# Nanobody design against an antirepressor C-terminal domain protein

The target was Antirepressor protein C-terminal domain-containing protein, from unclassified Sphingobacterium.

Target sequence, possibly a single domain: MLKEGLTLDFRLAQMLQGAAELGGIVALTEVGQLRPYLSKAEAYRKYGRGVVDNWIAEGIITEKQDTPNCKVRLCRKQLASVAASQNLVQYIASTKNGH

Starting nanobody, numbered sequentially along the chain: QVQLQESGGGLVQAGGSLRLSCAASGRTDSNYADGWFRQAPGKEREFVATINRRIGRTYYTDSVKGRFTISRDNAKNTVYLQMNSLKPDDTAVYYCAAVLLFVTSRDRPEFYLYWGQGTQVTVSS

Predicted complex (target, then binder):
Amino acid sequence: MLKEGLTLDFRLAQMLQGAAELGGIVALTEVGQLRPYLSKAEAYRKYGRGVVDNWIAEGIITEKQDTPNCKVRLCRKQLASVAASQNLVQYIASTKNGH
Amino acid sequence: QVQLQESGGGLVQAGGSLRLSCAASGRTDSNYADGWFRQAPGKEREFVATINRRIGRTYYTDSVKGRFTISRDNAKNTVYLQMNSLKPDDTAVYYCAAVLLFVTSRDRPEFYLYWGQGTQVTVSS
């Protein structure tokens, strides 16, 4: 049986694309080309309301609010990191079921 | 490397109580949830309970709700399953396991990354 380390399938491609996007987001944020936070509305549009709400409710991502009157913001790098990790877990689960 | 070790299993009469412990060596990461599963002879491994390490949220399968309590001592890196009002149907090998928090289907054993070796619980009638 050949190893699957270099075999590209749909789930592996999704994981690789997510990792490349995470790397780009981190780099652009570190050099100041992207804002480090998103509004909840921006996060919902990019990742989906149900997904983001679950991440918040489970304490996976942290809401930031500087004062009680400020809008709640979400860390861009944290969101991207969690999204990329979700793809990895899905890939690992598919290889366990495939024997 | 993370290793999980269950303890506290044994023989108990129906209506009795046991407390299972699961000690984790190494990692104290709060990005995980802990779970308990059980497997009776001839049956598939089934979900019992889970606890979110970060915020302490718990979930239970219906057949144990109200009788079993999952808890965690973060300082000891140990999760517990307090089992009260035990029934013969609770007889099984009990396994502790750990899963990453962002996994939404925590009742699915295939998503769990780390597993203990299991401890036998036998409930006599």

All structures and outcomes here are computed predictions that have not been tested experimentally.

## 1. R106Y and F111W

Both mutations lay in the binder's CDR3, where R106 formed a salt bridge with target E58 and F111 rested against target A93. The variant ranked lower than the baseline, which was the starting nanobody. It could not be placed reliably on the target. Tyrosine cannot supply arginine's positive charge, a plausible cost, although neither mutation was tested alone.

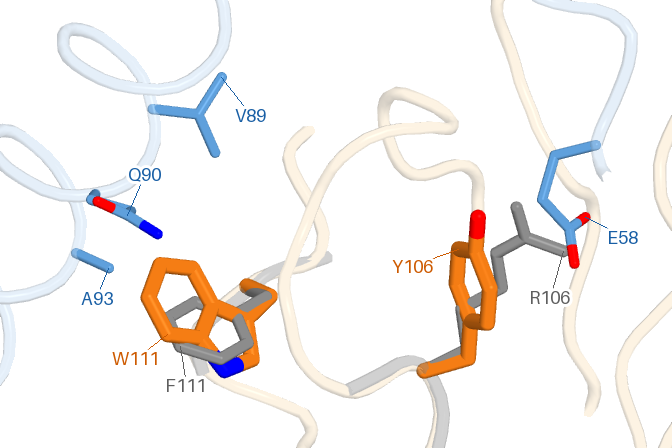
F111W and R106Y near target E58, V89, Q90 and A93, with old side chains in gray, new ones in orange and target residues in blue. These views use one predicted model apiece and draw its polar contacts as dashes; the description keeps to bonds found in a majority of the models.

## 2. R54I, I55A and V103G

In CDR2, binder R54 hydrogen-bonded to the backbone of target G59, and binder I55 lay against target E58. In CDR3, V103 contacted target V89. The combination was predicted to be deleterious, and its binding mode was uncertain. Removing a hydrogen-bond donor while trimming hydrophobic side chains may have left too little to hold the loops in place.

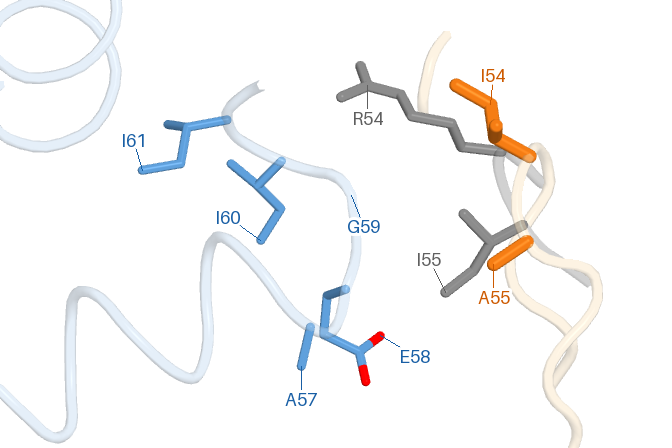
R54I and I55A overlaid on the baseline pose, beside target A57, E58, G59 and I60.

## 3. R54D, R106H and F111L

These mutations replaced the binder residues that contacted target G59, E58 and A93, respectively. This variant ranked lower, with no dependable placement. It exchanged both arginines for an acid and a mostly neutral histidine, which probably suited the negatively charged target E58 poorly.

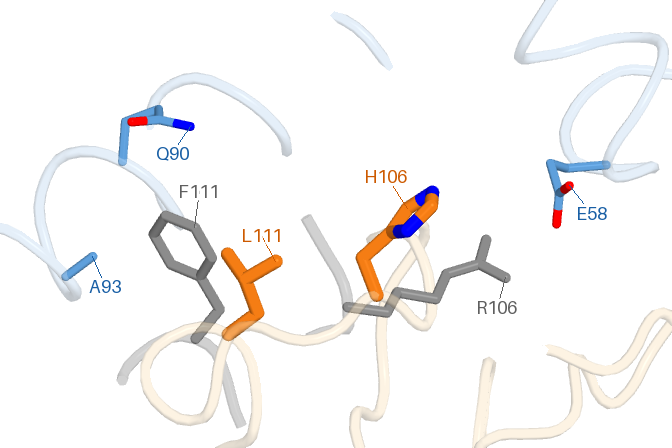
F111L and R106H overlaid on the baseline pose, with target E58, Q90 and A93.

## 4. N52R, R54Y and R57M

All three mutations fell in CDR2. Binder N52 hydrogen-bonded to both the side chain and backbone of target E58, binder R57 formed a salt bridge with E58, and binder R54 reached the target G59 backbone. The predicted effect was deleterious, and the variant's position was unresolved. An arginine at binder position 52 apparently could not make up for the polar groups removed.

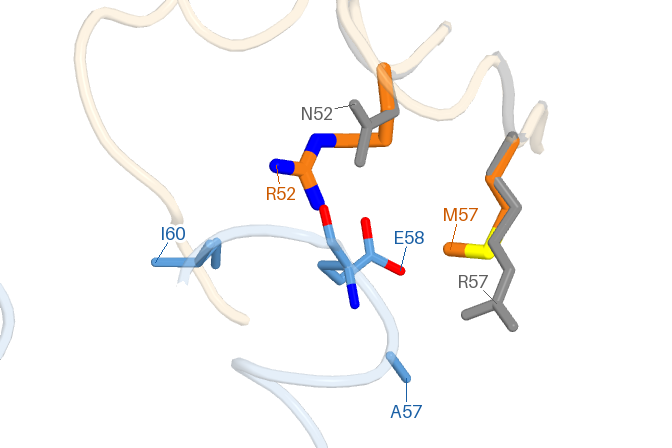
N52R and R57M overlaid on the baseline pose, near target A57, E58 and I60.

## 5. N52R, L101F and F102S

Binder N52 bonded to target E58, L101 touched target I60, and F102 spanned target I60, S85, Q86 and V89. The variant ranked below the baseline and lacked a well-defined binding mode. Serine would leave much of the surface under F102 uncovered, but the larger residues at 52 and 101 could also have been responsible.

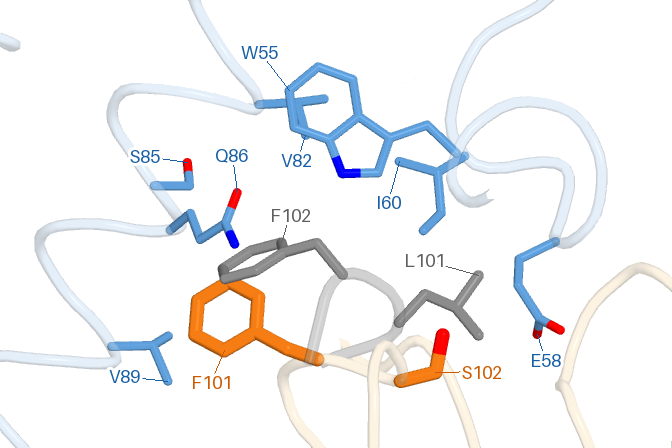
F102S and L101F overlaid on the baseline pose, with target W55, E58, I60, S85, Q86 and V89.

## 6. N52S

This mutation shortened the binder residue that bonded to the side chain and backbone of target E58. It was predicted to be beneficial and was carried into the baseline.

S52 kept only the side-chain bond, and the surrounding contacts rearranged. Binder R54 now bonded to the target E58 backbone, while binder R57 and the L101 backbone bonded to target N54. Binder L101 and F102 left target I60, and V103 largely withdrew from target V89. The smaller polar residue probably let both loops settle more favorably against the helix carrying target N54 and E58.

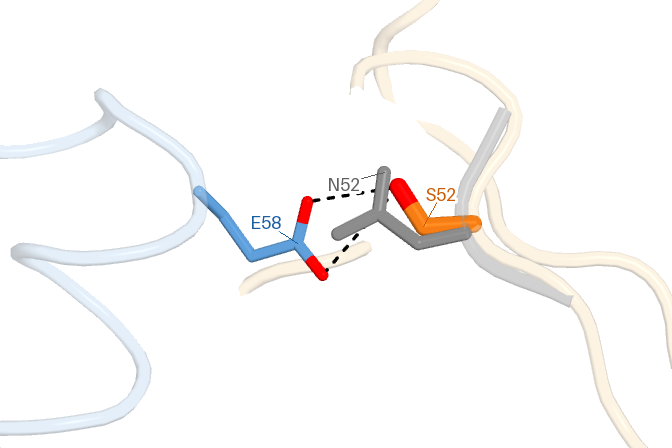
N52S beside target E58, with the earlier binder overlaid on the variant's pose.

## 7. V103Y

Binder V103 now only grazed target N54 and V89. With tyrosine there, the variant ranked far lower and had no reliable placement. Despite valine's light contact, the site may have lacked room for a rigid aromatic ring.

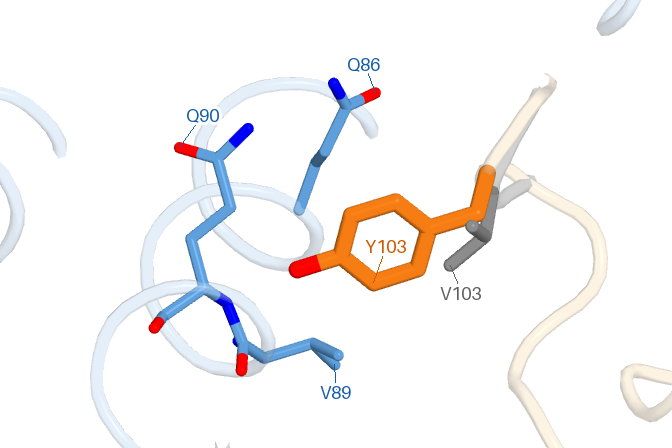
V103Y near target Q86, V89 and Q90.

## 8. S52R and T104H

Binder S52 hydrogen-bonded to target E58, while T104 in CDR3 sat against target N54 and hydrogen-bonded to it. The pair was predicted to be strongly deleterious, leaving the arrangement of the complex uncertain. Both mutations put bulky residues where small hydroxyl-bearing ones had met the target, so crowding at either site was plausible.

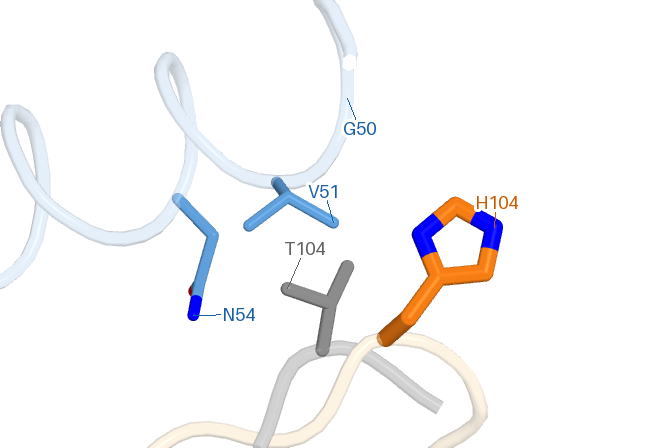
T104H overlaid on the baseline pose, beside target G50, V51 and N54.

## 9. I55Y, T104L and R106D

Binder I55 leaned on target E58, T104 bonded to target N54, and R106 engaged both target residues. The variant fell far lower in the ranking and could not be positioned with confidence. Aspartate would likely repel the glutamate that arginine had attracted, although the added bulk at binder positions 55 and 104 may have contributed.

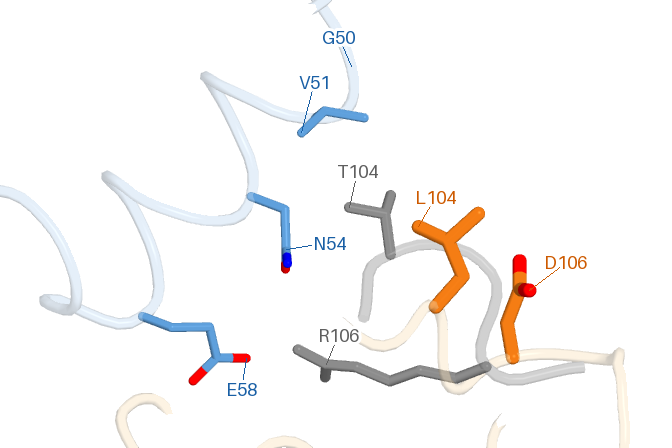
T104L and R106D overlaid on the baseline pose, with target G50, V51, N54 and E58.

## 10. R57T and F102Q

Binder R57 hydrogen-bonded to target N54. Binder F102 covered target V82, S85, Q86 and V89, and its backbone bonded to target W55. Together the mutations were predicted to be highly deleterious, and no clear binding mode emerged. Polar glutamine probably suited the valine-lined patch poorly, and threonine may have been too short to replace arginine.

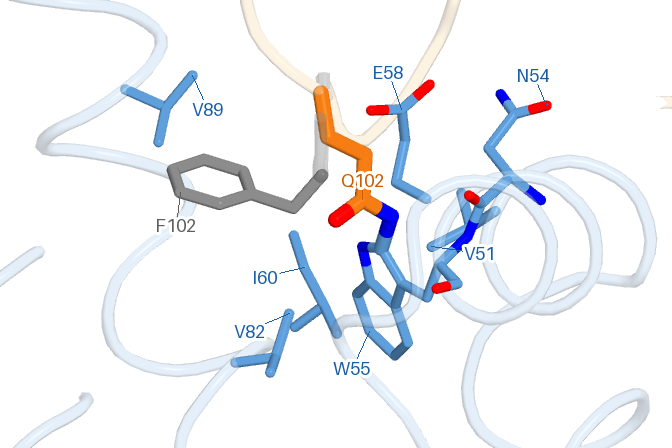
F102Q among target V51, N54, W55, I60, V82 and V89.

## 11. F102L and F111Y

Binder F102 occupied the patch between target W55 and V89, while F111 lay against target Q90 and A93. This variant ranked higher and became the baseline.

L102 retained the backbone bond to target W55 and the contacts with S85, Q86 and V89, but no longer reached V82. Y111 contacted only target Q90. Binder T104 gained contact with target V51, and E110 lost contact with target A93. A smaller hydrophobic residue at 102 may have seated CDR3 better, though the gain could have come from either mutation.

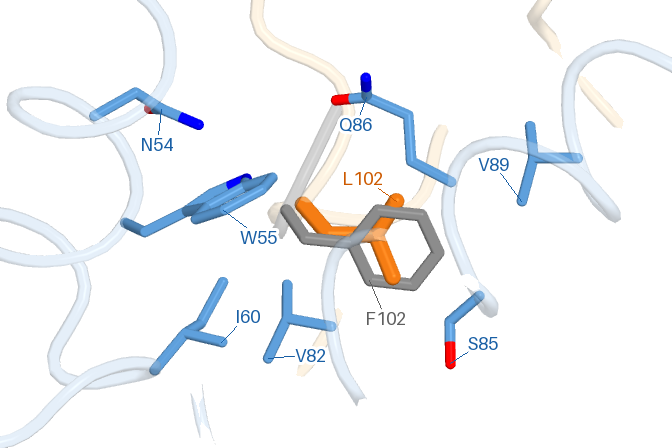
F102L with target W55, I60, V82, S85, Q86 and V89.

## 12. S52N

This reversion restored asparagine where binder S52 bonded to target E58. It was predicted to be strongly deleterious.

N52 regained its bond to the target E58 backbone, binder R54 switched back to the target G59 backbone, and L101 and L102 moved against target I60. Binder L101 lost its backbone bond to target N54 and its contact with E58. This largely reversed the shift in variant 6, suggesting that how residue 52 positioned the loops mattered more than its own extra hydrogen bond.

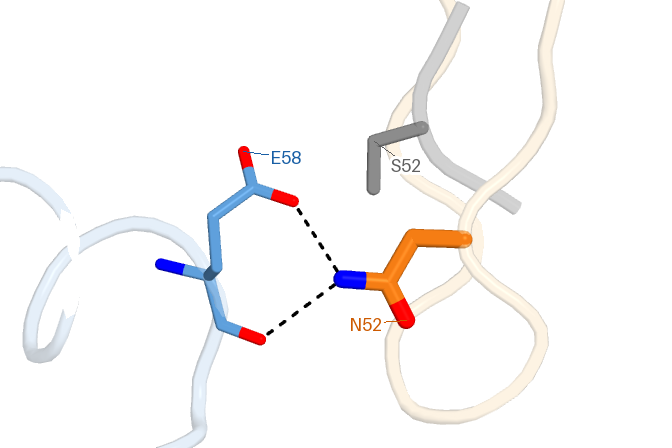
S52N beside target E58.

## 13. T104V

Binder T104 contacted target V51 and N54 and hydrogen-bonded to the latter. Valine, similar in shape but without the hydroxyl, was predicted to be neutral, and the baseline kept threonine.

V104 preserved the packing but lost the hydrogen bond. Elsewhere, binder R54 gained a bond to the target G59 backbone, and E110 touched target A93 again. The hydroxyl appeared dispensable in this background as long as the shape was conserved.

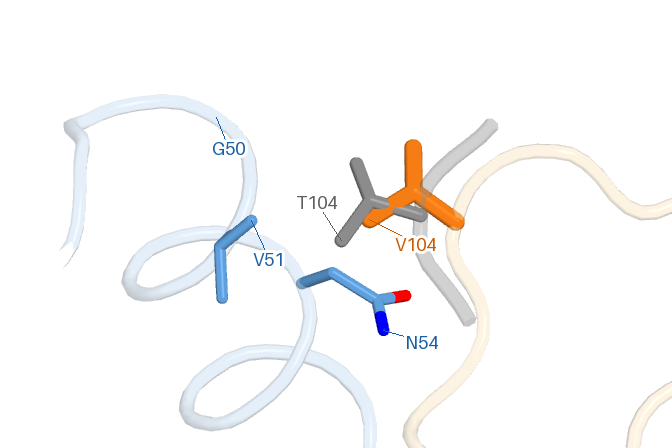
T104V beside target G50, V51 and N54.

## 14. V99I, V103I and Y111W

Within CDR3, V99 had no consistent target contact, V103 brushed target N54 and V89, and Y111 rested on target Q90. The set was predicted to be beneficial, and all three mutations entered the baseline.

I99 still made no consistent contact, but I103 lay against target V89 and Q90, and W111 reached target R11 as well as Q90. The backbone of binder L113 gained a bond to target K96. Isoleucine may have filled a gap too small for tyrosine, and tryptophan offered a broad face to the arginine, though no mutation could be credited individually. Tryptophan's presence here also cast more suspicion on R106Y in variant 1, despite the different background.

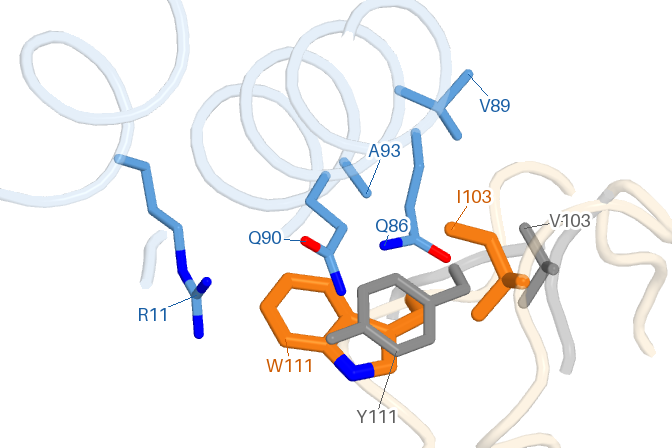
V103I and Y111W with target R11, Q86, V89, Q90 and A93.

## 15. T104I

Binder T104 still lay against target V51 and N54, with a hydrogen bond to N54. The isoleucine variant ranked much lower. I104 kept the packing and extended to target G50, but lost the bond. Since valine had shed that bond without penalty in an earlier baseline, the extra carbon was the likelier problem, perhaps crowding the target helix.

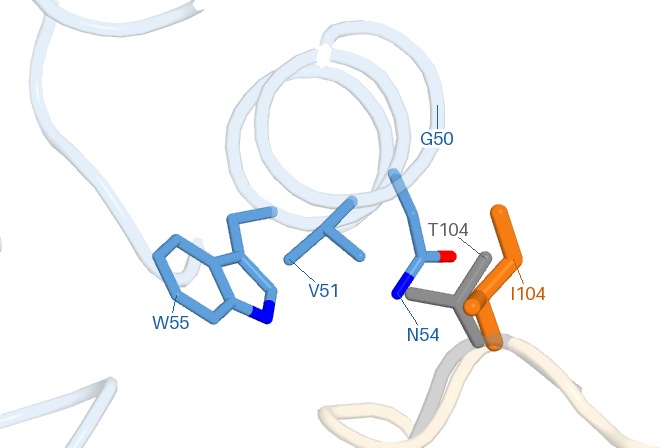
T104I against target G50, V51, N54 and W55.

## 16. R106L

Binder R106 hydrogen-bonded to target N54 and formed a salt bridge with target E58. Leucine was predicted to be severely deleterious, and the variant had no dependable placement. Its side chain could make neither interaction. This isolated mutation supported an anchoring role for arginine, consistent with the lower ranks of the variants carrying tyrosine, histidine or aspartate there.

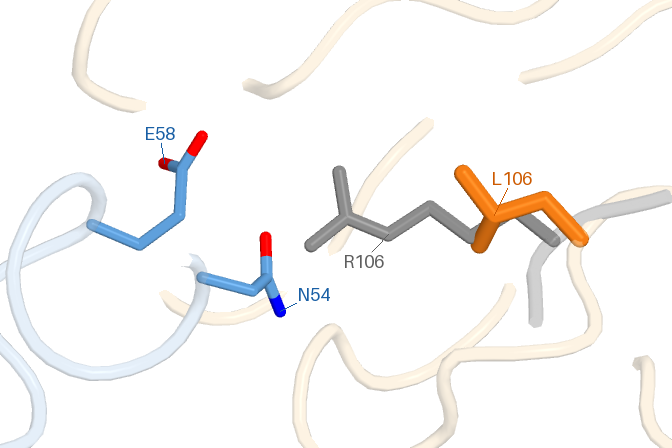
R106L near target N54 and E58.

## 17. L101S

Binder L101 lay against target E58 and bonded through its backbone to target N54. Serine sent the variant far lower in the ranking. S101 kept both contacts, but neighboring L102 lost target S85 and V89, while I103 gained target Q86. The leucine side chain may therefore have braced CDR3, holding L102 on its patch.

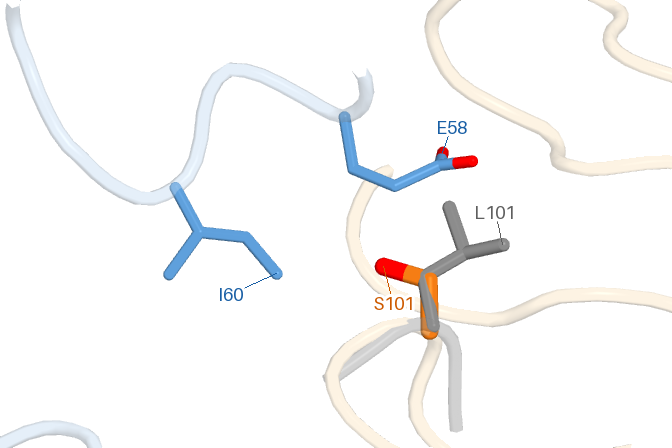
L101S near target E58 and I60.

## 18. T104V, P109H and Y112F

Binder T104 contacted target V51 and bonded to target N54. Further along CDR3, P109 made only glancing contact with target N97, to which the Y112 backbone bonded. The combination was predicted to be strongly deleterious.

V104 touched only target N54, while H109 and F112 preserved their predecessors' contacts. These modest changes did not readily explain the drop. Because T104V alone had been neutral in an earlier baseline, losing the proline's rigidity or the tyrosine's hydroxyl may have mattered.

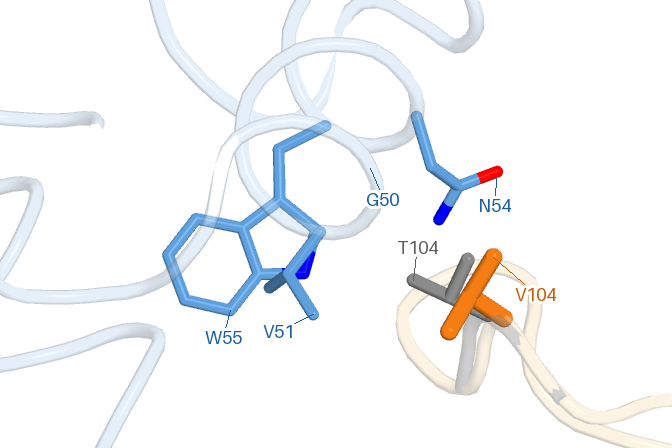
T104V with target G50, V51, N54 and W55.

## The best design and what the target favors

Variant 14 was the best overall, differing from the start by N52S, V99I, F102L, V103I and F111W. It ranked far higher than the starting nanobody, with moderate confidence in its predicted interface.

Final sequence: QVQLQESGGGLVQAGGSLRLSCAASGRTDSNYADGWFRQAPGKEREFVATISRRIGRTYYTDSVKGRFTISRDNAKNTVYLQMNSLKPDDTAVYYCAAILLLITSRDRPEWYLYWGQGTQVTVSS

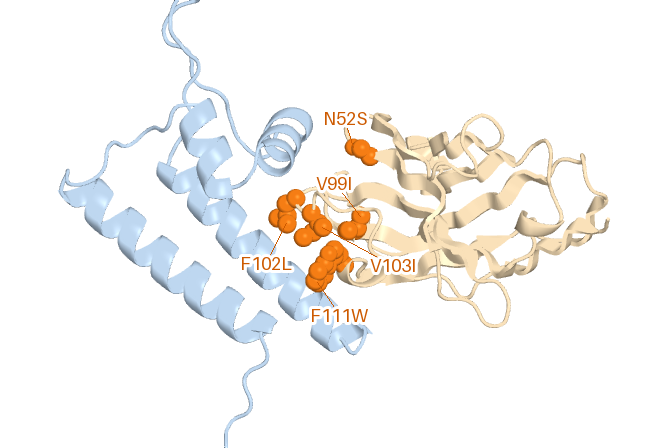
The final complex, with the target in pale blue, the binder in pale orange and side chains that differ from the start as orange spheres.

The predictions favored a polar anchor around target N54 and E58. Its best-supported requirements were a small serine at binder position 52 and an arginine at 106 able to engage both target residues. Binder R54 and I55 also contacted E58, but were only changed in combination with other mutations.

Beside that anchor, the predictions favored closely fitted side chains in CDR3: leucine at 101 as a likely brace, leucine at 102 and isoleucine at 103 against target V89 and its neighbors, and a compact threonine, or possibly valine, at 104 against target V51 and N54. Tryptophan at 111 covered target R11 and Q90, while the backbones of binder E110, Y112 and L113 bonded to target N97 or K96. The residues at 102, 103 and 111 were supported only as parts of combinations.

The clearest mutations to avoid were those that restored asparagine at 52, removed the arginine at 106, shrank 101 to serine, put tyrosine at 103 or enlarged 104. Polar residues at 102 and the pairing of P109H with Y112F were also disfavored, though with less certain attribution.